The target is a PF04359 family protein from Bacteriovoracales, with this sequence: MASTEKLKELLDNEYDWPSYYLFKFVVHSDHVDTFKVIVEHDNFMERPSKNGKYVSLTFKKLMNSSEEVLLIYEKVSTVPGIISL

The starting binder is a nanobody, numbered sequentially along its chain: EVQLVESGGGLVQAGGSLGLSCSASGLSFRFLDRGWYRQAPGKQREFVARIDIQGFTDYADTVKGRFTISRDNAKNTVYLQMNSLKPEDTAVYYCSSIDEDLDEYWGQGTLVTVSS

Predicted complex (target, then binder):
């Protein structure tokens, strides 16, 4: 159950903050606009799934700490069915 | 073709515990998301729990604090530990998974009956 603390430790071991972090998510196509508002970012690589049900969203964002990365994950967790990659 | 096979269902008394598992057979797949849904007689299928490839979990409000989802990628298996079971948890539980191509897979379900 210490997955958040483990992720923070991994992030701090791999990154010297500030650093760009590559975010990848999969969301239901109905939730793409909501997702974009939550992350407050405007440059995405978007790839719809074959049947159009899902959209893969990739973006880089300058993060000042591992805590900021974790906050993005927490904010997007409110999007139903979101998959963090 | 990938087949998801649930196991661990059965009859349990209220307040009891039960562990479900779901194994994937066939070719080796990397699943981005794995989860559990349930359907009680006469009701719509509802979300129970899910876990993505990063390990983030999400739970329906009705099961938070009582159910725990986990995954073992080496065994290609996802688990649902159900504690403090209530009669309203009675349902057929379905395993679901989403692969790298974003294709959905569903098991055939396993029945869980919680008696009072």
């Amino acid at each position: 159950m210490a997955s958040t603390e483990k992720l923070k430790e991994l992030l701090d071991n791999e990154y010297d903050w500030p650093s760009y972090y590559l975010f990848k998510f999969v969301v239901h196509s109905d939730h793409v606009d909501t997702f974009k508002v939550i992350v407050e970012h405007d440059n995405f690589m978007e790839r719809p799934s074959k049947n159009g049900k899902y959209v893969s969203l990739t973006f880089k964002k300058l993060m000042n700490s591992s805590e900021e990365v974790l906050l993005i994950y927490e904010k997007v967790s409110t999007v139903p069915g979101i998959i963090s990659l | 073709e990938v087949q998801l096979v649930e196991s661990g269902g059965g009859l349990v008394q209220a307040g009891g515990s039960l562990g479900l598992s779901c194994s994937a057979s066939g070719l080796s797949f990397r699943f981005l998301d794995r989860g559990w849904y349930r359907q009680a007689p006469g009701k719509q299928r509802e979300f129970v729990a899910r876990i993505d490839i990063q390990g983030f979990t999400d739970y329906a409000d009705t099961v938070k604090g009582r159910f725990t989802i986990s995954r073992d990628n080496a065994k290609n298996t996802v688990y649902l530990q159900m504690n403090s079971l209530k009669p309203e948890d009675t349902a057929v539980y379905y395993c679901s998974s989403i692969d790298e191509d974003l294709d959905e897979y569903w098991g055939q379900g396993t029945l869980v009956t919680v008696s009072s």

All structures and binding effects here are computed rather than measured, with each outcome judged by a model's score for the interface.

The first design gives the binder isoleucine in place of Leu32, tyrosine in place of Ile98 and isoleucine in place of Leu102. It ranks far worse than the starting nanobody, which remains the incumbent. Originally, Leu32 rests against the target's Leu85, Ile98 against its Tyr54, and Leu102 against its Val26, Ser49 and Tyr54. The variant cannot be placed reliably, so its new contacts are unknown.

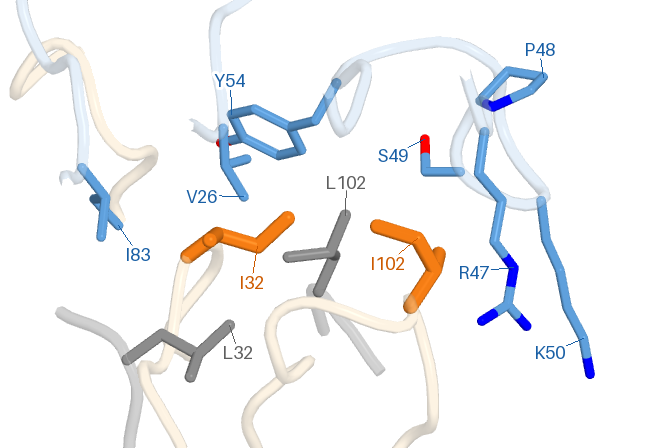
Isoleucines in place of Leu102 and Leu32 near target Val26, Tyr54 and Ile83, with old side chains gray, new ones orange and target residues blue. Here and below, any dashes link polar atoms that lie close in one sampled model; the text goes by what most predictions agree on, which may be fewer bonds.

Next come tyrosine in place of Asp33, asparagine in place of Asp52 and threonine in place of Ile53. The predicted effect is strongly negative. In the incumbent, these positions cover the target's last residues, Ile83 to Leu85, with Asp52 hydrogen-bonding to Ser84. Asparagine trades an acceptor oxygen for a donor group, which might upset that bonding, but there is no dependable structure to confirm it.

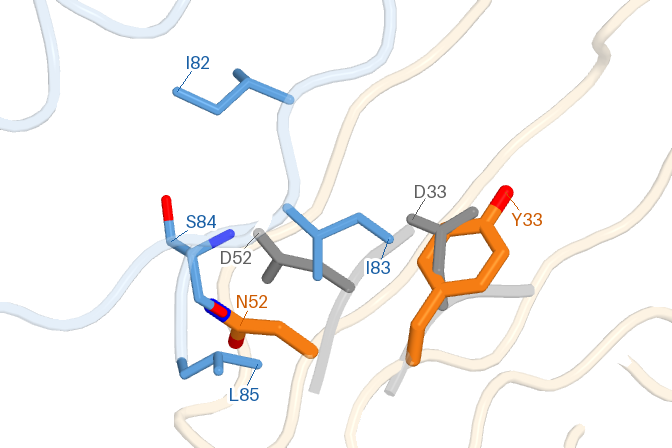
Asparagine in place of Asp52 and tyrosine in place of Asp33, beside target Ile82 through Leu85.

With asparagine in place of Gln54, histidine in place of Leu102 and tyrosine in place of Glu104, the binder is far inferior by the score. Gln54 normally hydrogen-bonds to the backbone of the target's Leu85, while Glu104 forms a salt bridge with its Lys53 and a hydrogen bond with its Tyr54. Lost reach and lost charge are both plausible costs, though the new arrangement is uncertain.

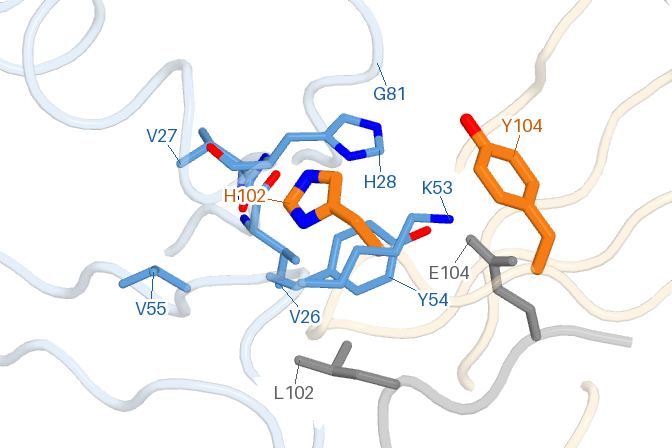
Histidine in place of Leu102 and tyrosine in place of Glu104, overlaid on the incumbent's pose near target Val26, Lys53 and Tyr54.

Now take leucine in place of Phe56 and glutamine in place of Leu102. This design ranks much worse, and its position on the target is unresolved. It gives up an aromatic ring against the target's Tyr73 and Ser84 and puts a polar amide where leucine meets its Val26, so weaker hydrophobic packing is a reasonable guess.

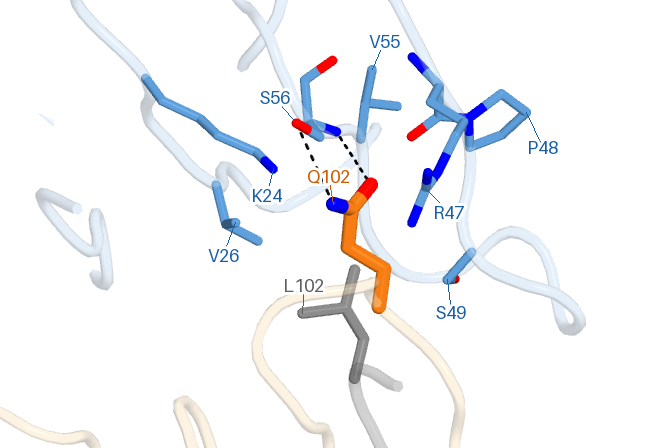
Glutamine in place of Leu102, near target Val26, Ser49 and Ser56.

Another design combines tyrosine in place of Leu32, isoleucine in place of Arg50, tyrosine in place of Ile53 and glutamine in place of Phe56. By the score it is greatly inferior. Isoleucine cannot reproduce a side-chain hydrogen bond like Arg50's to the backbone of the target's Ile82, and the tyrosines may crowd its Leu85. No trustworthy complex emerges to test either idea.

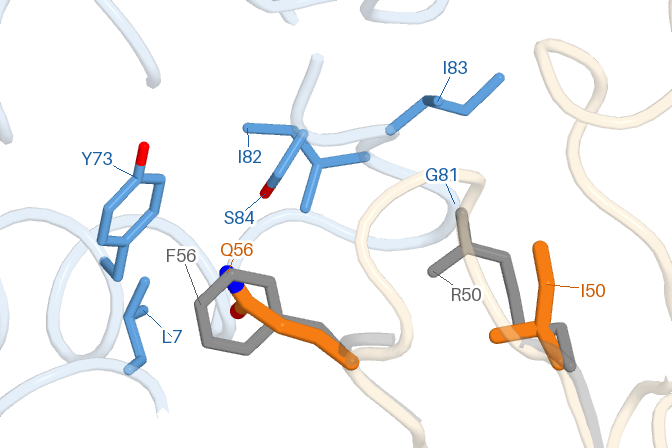
Glutamine in place of Phe56 and isoleucine in place of Arg50, overlaid on the incumbent's pose near target Tyr73, Gly81 and Ile82.

Isoleucine in place of Leu32, histidine in place of Leu102 and methionine in place of Glu104 together have a large negative predicted effect. The model cannot settle on a binding mode. Methionine has no charge to offer the target's Lys53, and histidine is a more polar partner than leucine for its Val26, so the trouble may lie in these CDR3 swaps.

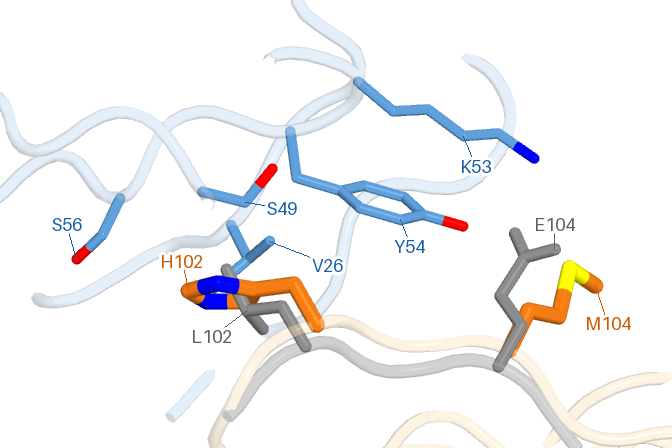
Histidine in place of Leu102 and methionine in place of Glu104, overlaid on the incumbent's pose near target Val26, Lys53 and Tyr54.

We turn to tyrosine in place of Asp33, tyrosine in place of Ile98 and asparagine in place of Leu102. The design ranks worse, and it sits differently on the target. Position 33 loses the target's Ile83 and finds no steady partner. Tyr98 lies against the target's Lys24 and Leu85 instead of Tyr54, and Asn102 hydrogen-bonds to that same lysine. These new contacts apparently do not repay the loss of the old ones.

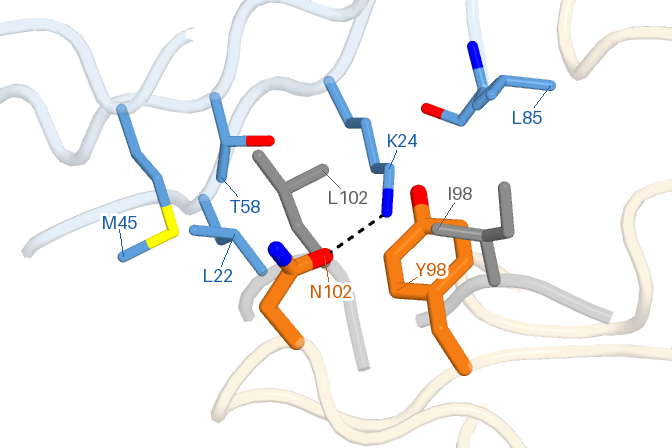
Asparagine in place of Leu102 and tyrosine in place of Ile98, near target Lys24 and Leu85, with the old binder overlaid on the new pose.

For threonine in place of Arg50 and threonine in place of Ile98, the predicted effect is sharply negative. Arg50 reaches the target's Gly81 and Ile82, and Ile98 leans on its Tyr54. Threonine may be too short for the first job or too polar for the second, although the variant's contacts cannot be read with confidence.

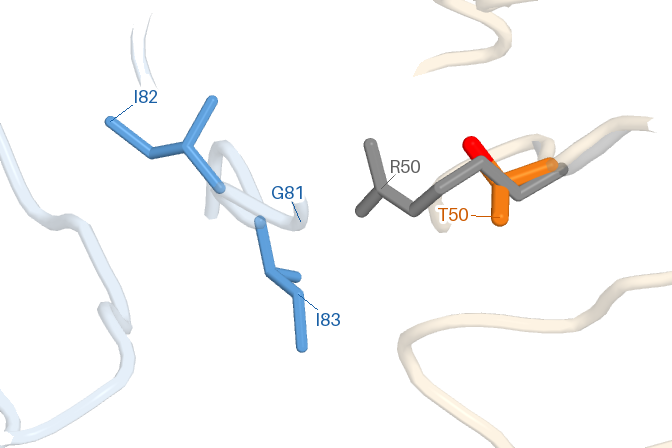
Threonine in place of Arg50, overlaid on the incumbent's pose beside target Gly81, Ile82 and Ile83.

Now consider valine in place of Leu32 and arginine in place of Gln54. This design ranks better and becomes the incumbent. Val32 keeps the contact with the target's Leu85 and adds one with its Ile83. Arg54 does what glutamine did, lying along the target's Ser84 and Leu85 and hydrogen-bonding to the latter's backbone. The added hydrophobic contact may help, as may a positive charge near the target's C-terminus, but neither swap is tested alone.

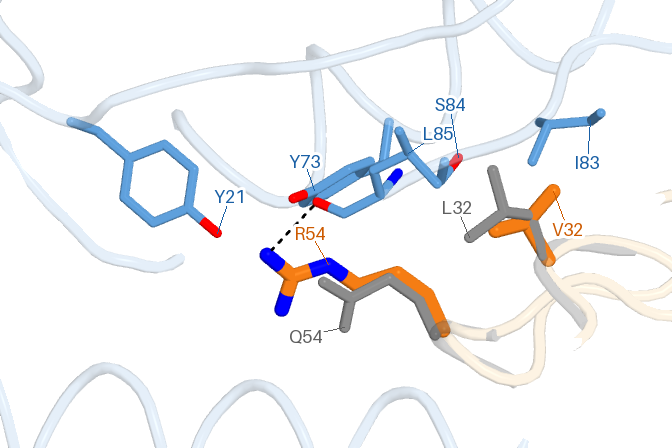
Arginine in place of Gln54 and valine in place of Leu32, near target Tyr73, Ile83, Ser84 and Leu85.

Onto that background go serine in place of Phe29, isoleucine in place of Val32, alanine in place of Ile53 and aspartate in place of Glu100. The result is superior by the score, and all four swaps carry forward. Ile32 extends its hydrophobic contacts to the target's Val26, while the small Ala53 still touches its Leu85. Position 29 has no steady contact before or after, and Asp100 only grazes the target's Arg47. Elsewhere, Arg50 gains a hydrogen bond to the backbone of the target's Gly81, and Arg54 bonds backbone to backbone with its Ser84. Together, the swaps may seat the target's tail more snugly.

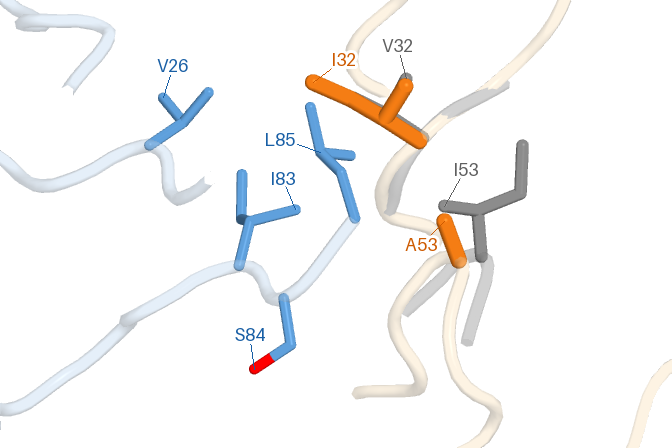
Isoleucine in place of Val32 and alanine in place of Ile53, near target Val26, Ile83 and Leu85.

Serine in place of Arg54 and glycine in place of Ile98 give a design that ranks far worse. In the current incumbent, Arg54 also hydrogen-bonds to the target's Tyr21 and Tyr73, and Ile98 still meets its Tyr54. Both swaps strip away most or all of a side chain. Lost packing surface is a likely cause, though the predicted placement is too doubtful to show it.

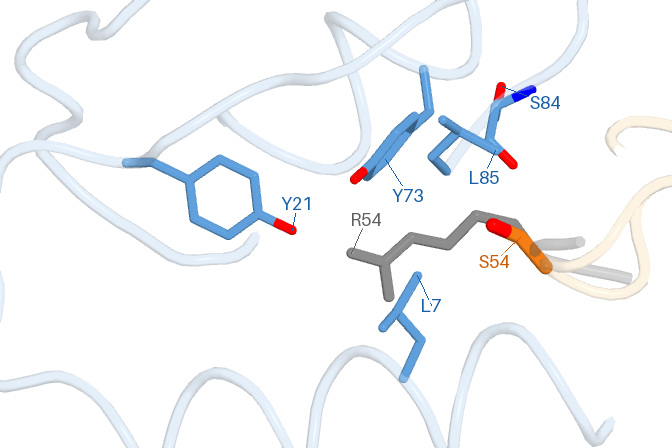
Serine in place of Arg54, overlaid on the incumbent's pose near target Tyr21, Tyr73 and Leu85.

The next design has asparagine in place of Asp52, lysine in place of Arg54 and leucine in place of Phe56. Its predicted effect is heavily negative, and no credible pose is found. The swaps look conservative, yet all three original residues touch the target's Ser84, and Phe56 also meets its Leu7 and Tyr73. This stretch of CDR2 may depend on precise shape and hydrogen-bond geometry.

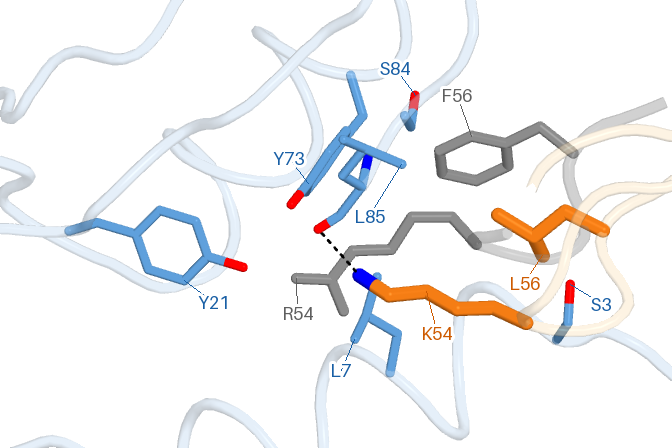
Lysine in place of Arg54 and leucine in place of Phe56, near target Leu7, Tyr21, Tyr73 and Ser84.

With aspartate in place of Arg50 and tyrosine in place of Asp52, the design is much inferior by the score. The incumbent uses these residues to hydrogen-bond to the target's backbone at Gly81, Ile82 and Ser84. One swap reverses a charge and the other substitutes a bulky ring for a small acid. Either could spoil that fit, but the resulting geometry is unclear.

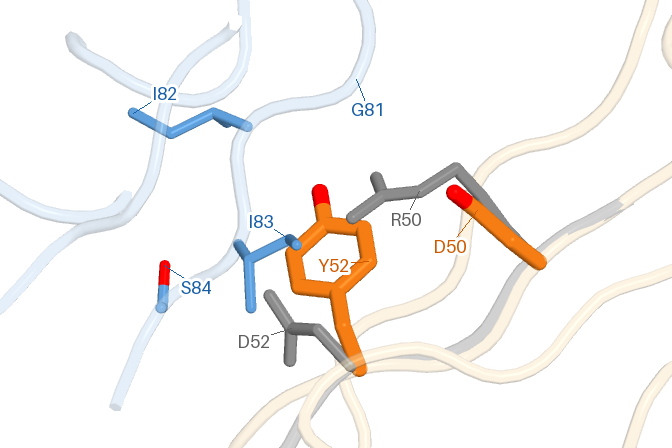
Tyrosine in place of Asp52 and aspartate in place of Arg50, overlaid on the incumbent's pose beside target Gly81 through Ser84.

Then we have glutamate in place of Asp52 and aspartate in place of Glu104. The pair ranks much worse and yields no reliable complex. Both charges are preserved, and each side chain changes by just one methylene group. That suggests length matters, whether for Asp52 meeting the backbone of the target's Ser84, for Glu104 reaching its Lys53 and Tyr54, or for both.

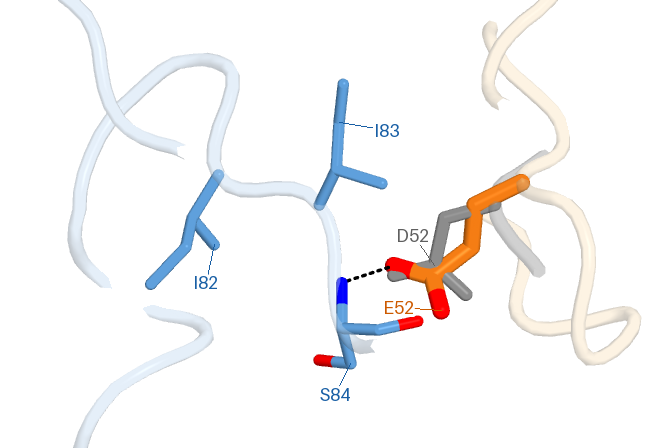
Glutamate in place of Asp52, beside target Ile82, Ile83 and Ser84.

Alanine in place of Ile32 comes with lysine in place of Arg50, glutamine in place of Asp52 and tryptophan in place of Phe56. The predicted effect is strongly negative. Alanine offers less surface to the target's Val26, Ile83 and Leu85, the bonds to the target's backbone lose their usual partners, and tryptophan may crowd its Tyr73. With the pose in doubt, these remain possibilities.

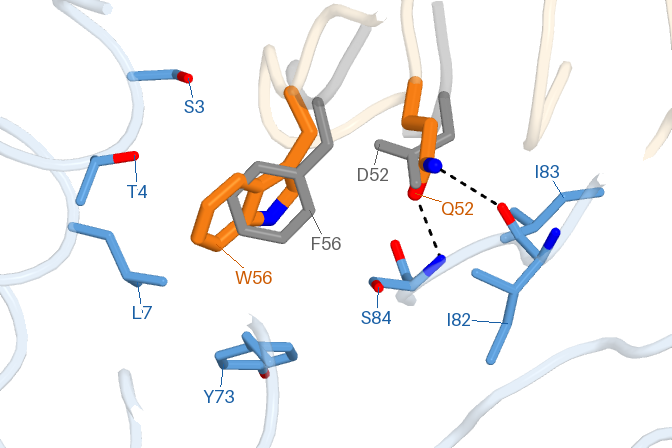
Tryptophan in place of Phe56 and glutamine in place of Asp52, near target Leu7, Tyr73 and Ser84.

A related design carries histidine in place of Ile32, lysine in place of Arg50, tyrosine in place of Phe56 and leucine in place of Glu104. It is far inferior by the score and has no well-defined placement. Histidine probably suits the target's hydrophobic Val26, Ile83 and Leu85 poorly, and leucine cannot keep the salt bridge to its Lys53.

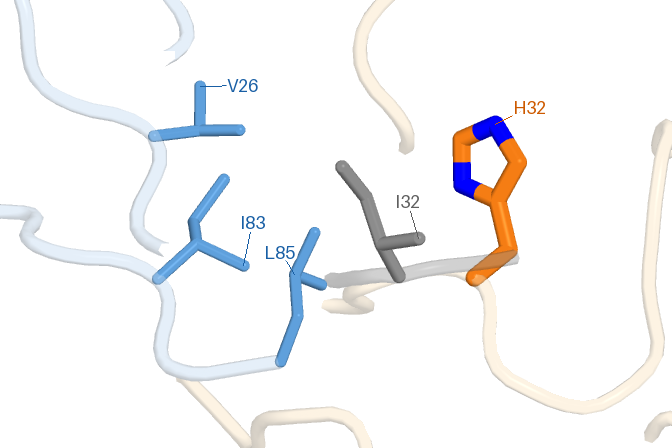
Histidine in place of Ile32, overlaid on the incumbent's pose near target Val26, Ile83 and Leu85.

Next are leucine in place of Phe31, alanine in place of Asp33 and leucine in place of Arg54. The predicted effect is positive, and this becomes the incumbent. Position 31 makes no steady contact either way. Ala33 keeps touching the target's Ile83, and Leu54 lies against its Tyr73, Ser84 and Leu85 without arginine's hydrogen bonds. Arg50 also loses its bonds to the target's backbone, and Ile32 its contact with the target's Val26, so the contacts alone do not explain the gain. Perhaps it costs less to bury uncharged side chains against this largely nonpolar surface.

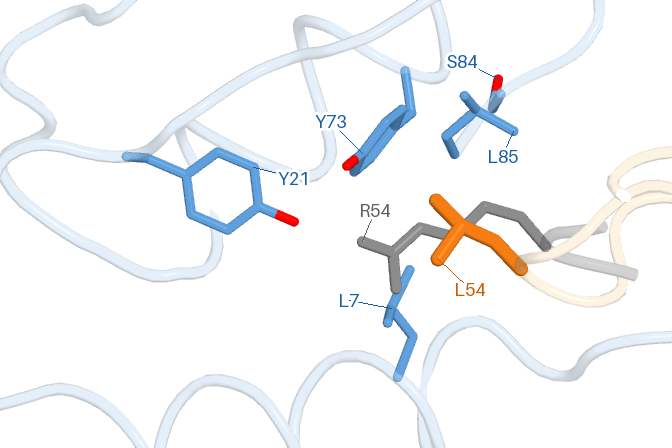
Leucine in place of Arg54, near target Tyr21, Tyr73, Ser84 and Leu85.

Methionine in place of Leu102 and proline in place of Glu104 produce a design that ranks far worse. Met102 keeps the target's Val26 and Ser49 and adds its Tyr54, Val55 and Ser56. The binder's Asp101 gains a salt bridge to the target's Arg47, and Asp52 a hydrogen bond to its Ser84. However, Pro104 loses the hold on the target's Lys53 and Tyr54, and Ile98 also leaves that tyrosine. These losses, perhaps with strain from proline, seem to outweigh the additions.

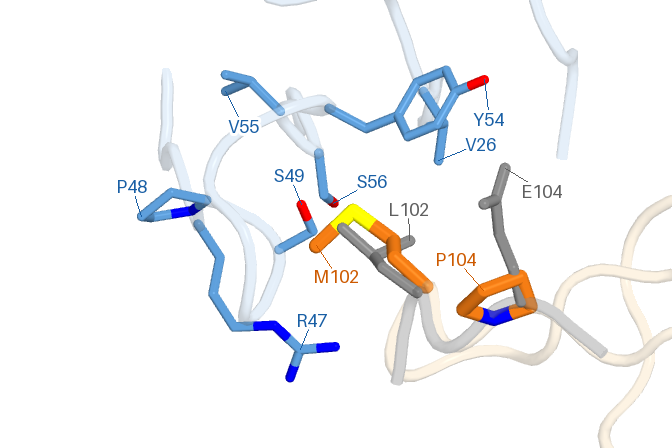
Methionine in place of Leu102 and proline in place of Glu104, near target Val26, Arg47, Ser49 and Tyr54.

The best design overall is therefore the incumbent with Leu54, which ranks far better than the start: EVQLVESGGGLVQAGGSLGLSCSASGLSSRLIARGWYRQAPGKQREFVARIDALGFTDYADTVKGRFTISRDNAKNTVYLQMNSLKPEDTAVYYCSSIDDDLDEYWGQGTLVTVSS

It differs from the starting nanobody in carrying Ser29, Leu31, Ile32, Ala33, Ala53, Leu54 and Asp100.

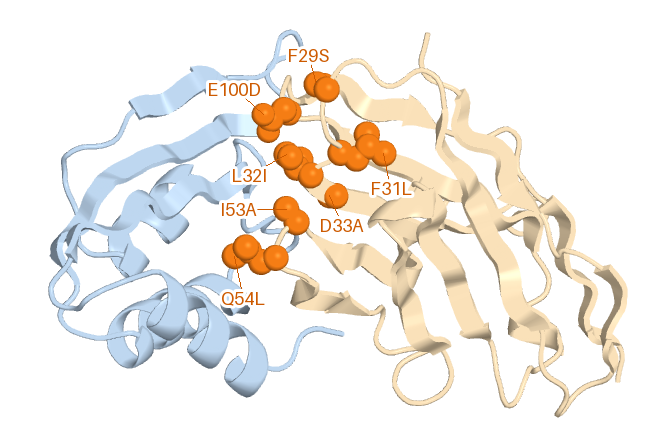
The whole final complex, with the target pale blue, the binder pale orange and the side chains that differ from the start as orange spheres.

What does this target want from a binder? The predictions favor a mostly nonpolar cradle for its C-terminal tail. The binder's Ile32, Ala33 and Ala53 supply aliphatic surface for the target's Ile83 and Leu85, while Leu54 and the aromatic Phe56 cover its Tyr73 and Ser84. Position 54 accommodates arginine as well as leucine, so its hydrogen bonds appear dispensable. Every improved design keeps Asp52, a short acid bonded to the backbone of the target's Ser84, and the long Arg50 beside its Gly81.

In CDR3, the predictions favor hydrophobic Ile98 against the target's Tyr54, Leu102 against its Val26 and Ser49, and a glutamate at 104 to reach its Lys53 and Tyr54. The binder's Asp100 adds a backbone hydrogen bond with the target's Arg47. The changes to avoid are those at binder positions 50, 52, 56, 98, 102 and 104, since every design that alters any of them ranks worse, even with similar chemistry or added contacts. Because the swaps always come in groups, that caution applies to the set and is unproven for any one position.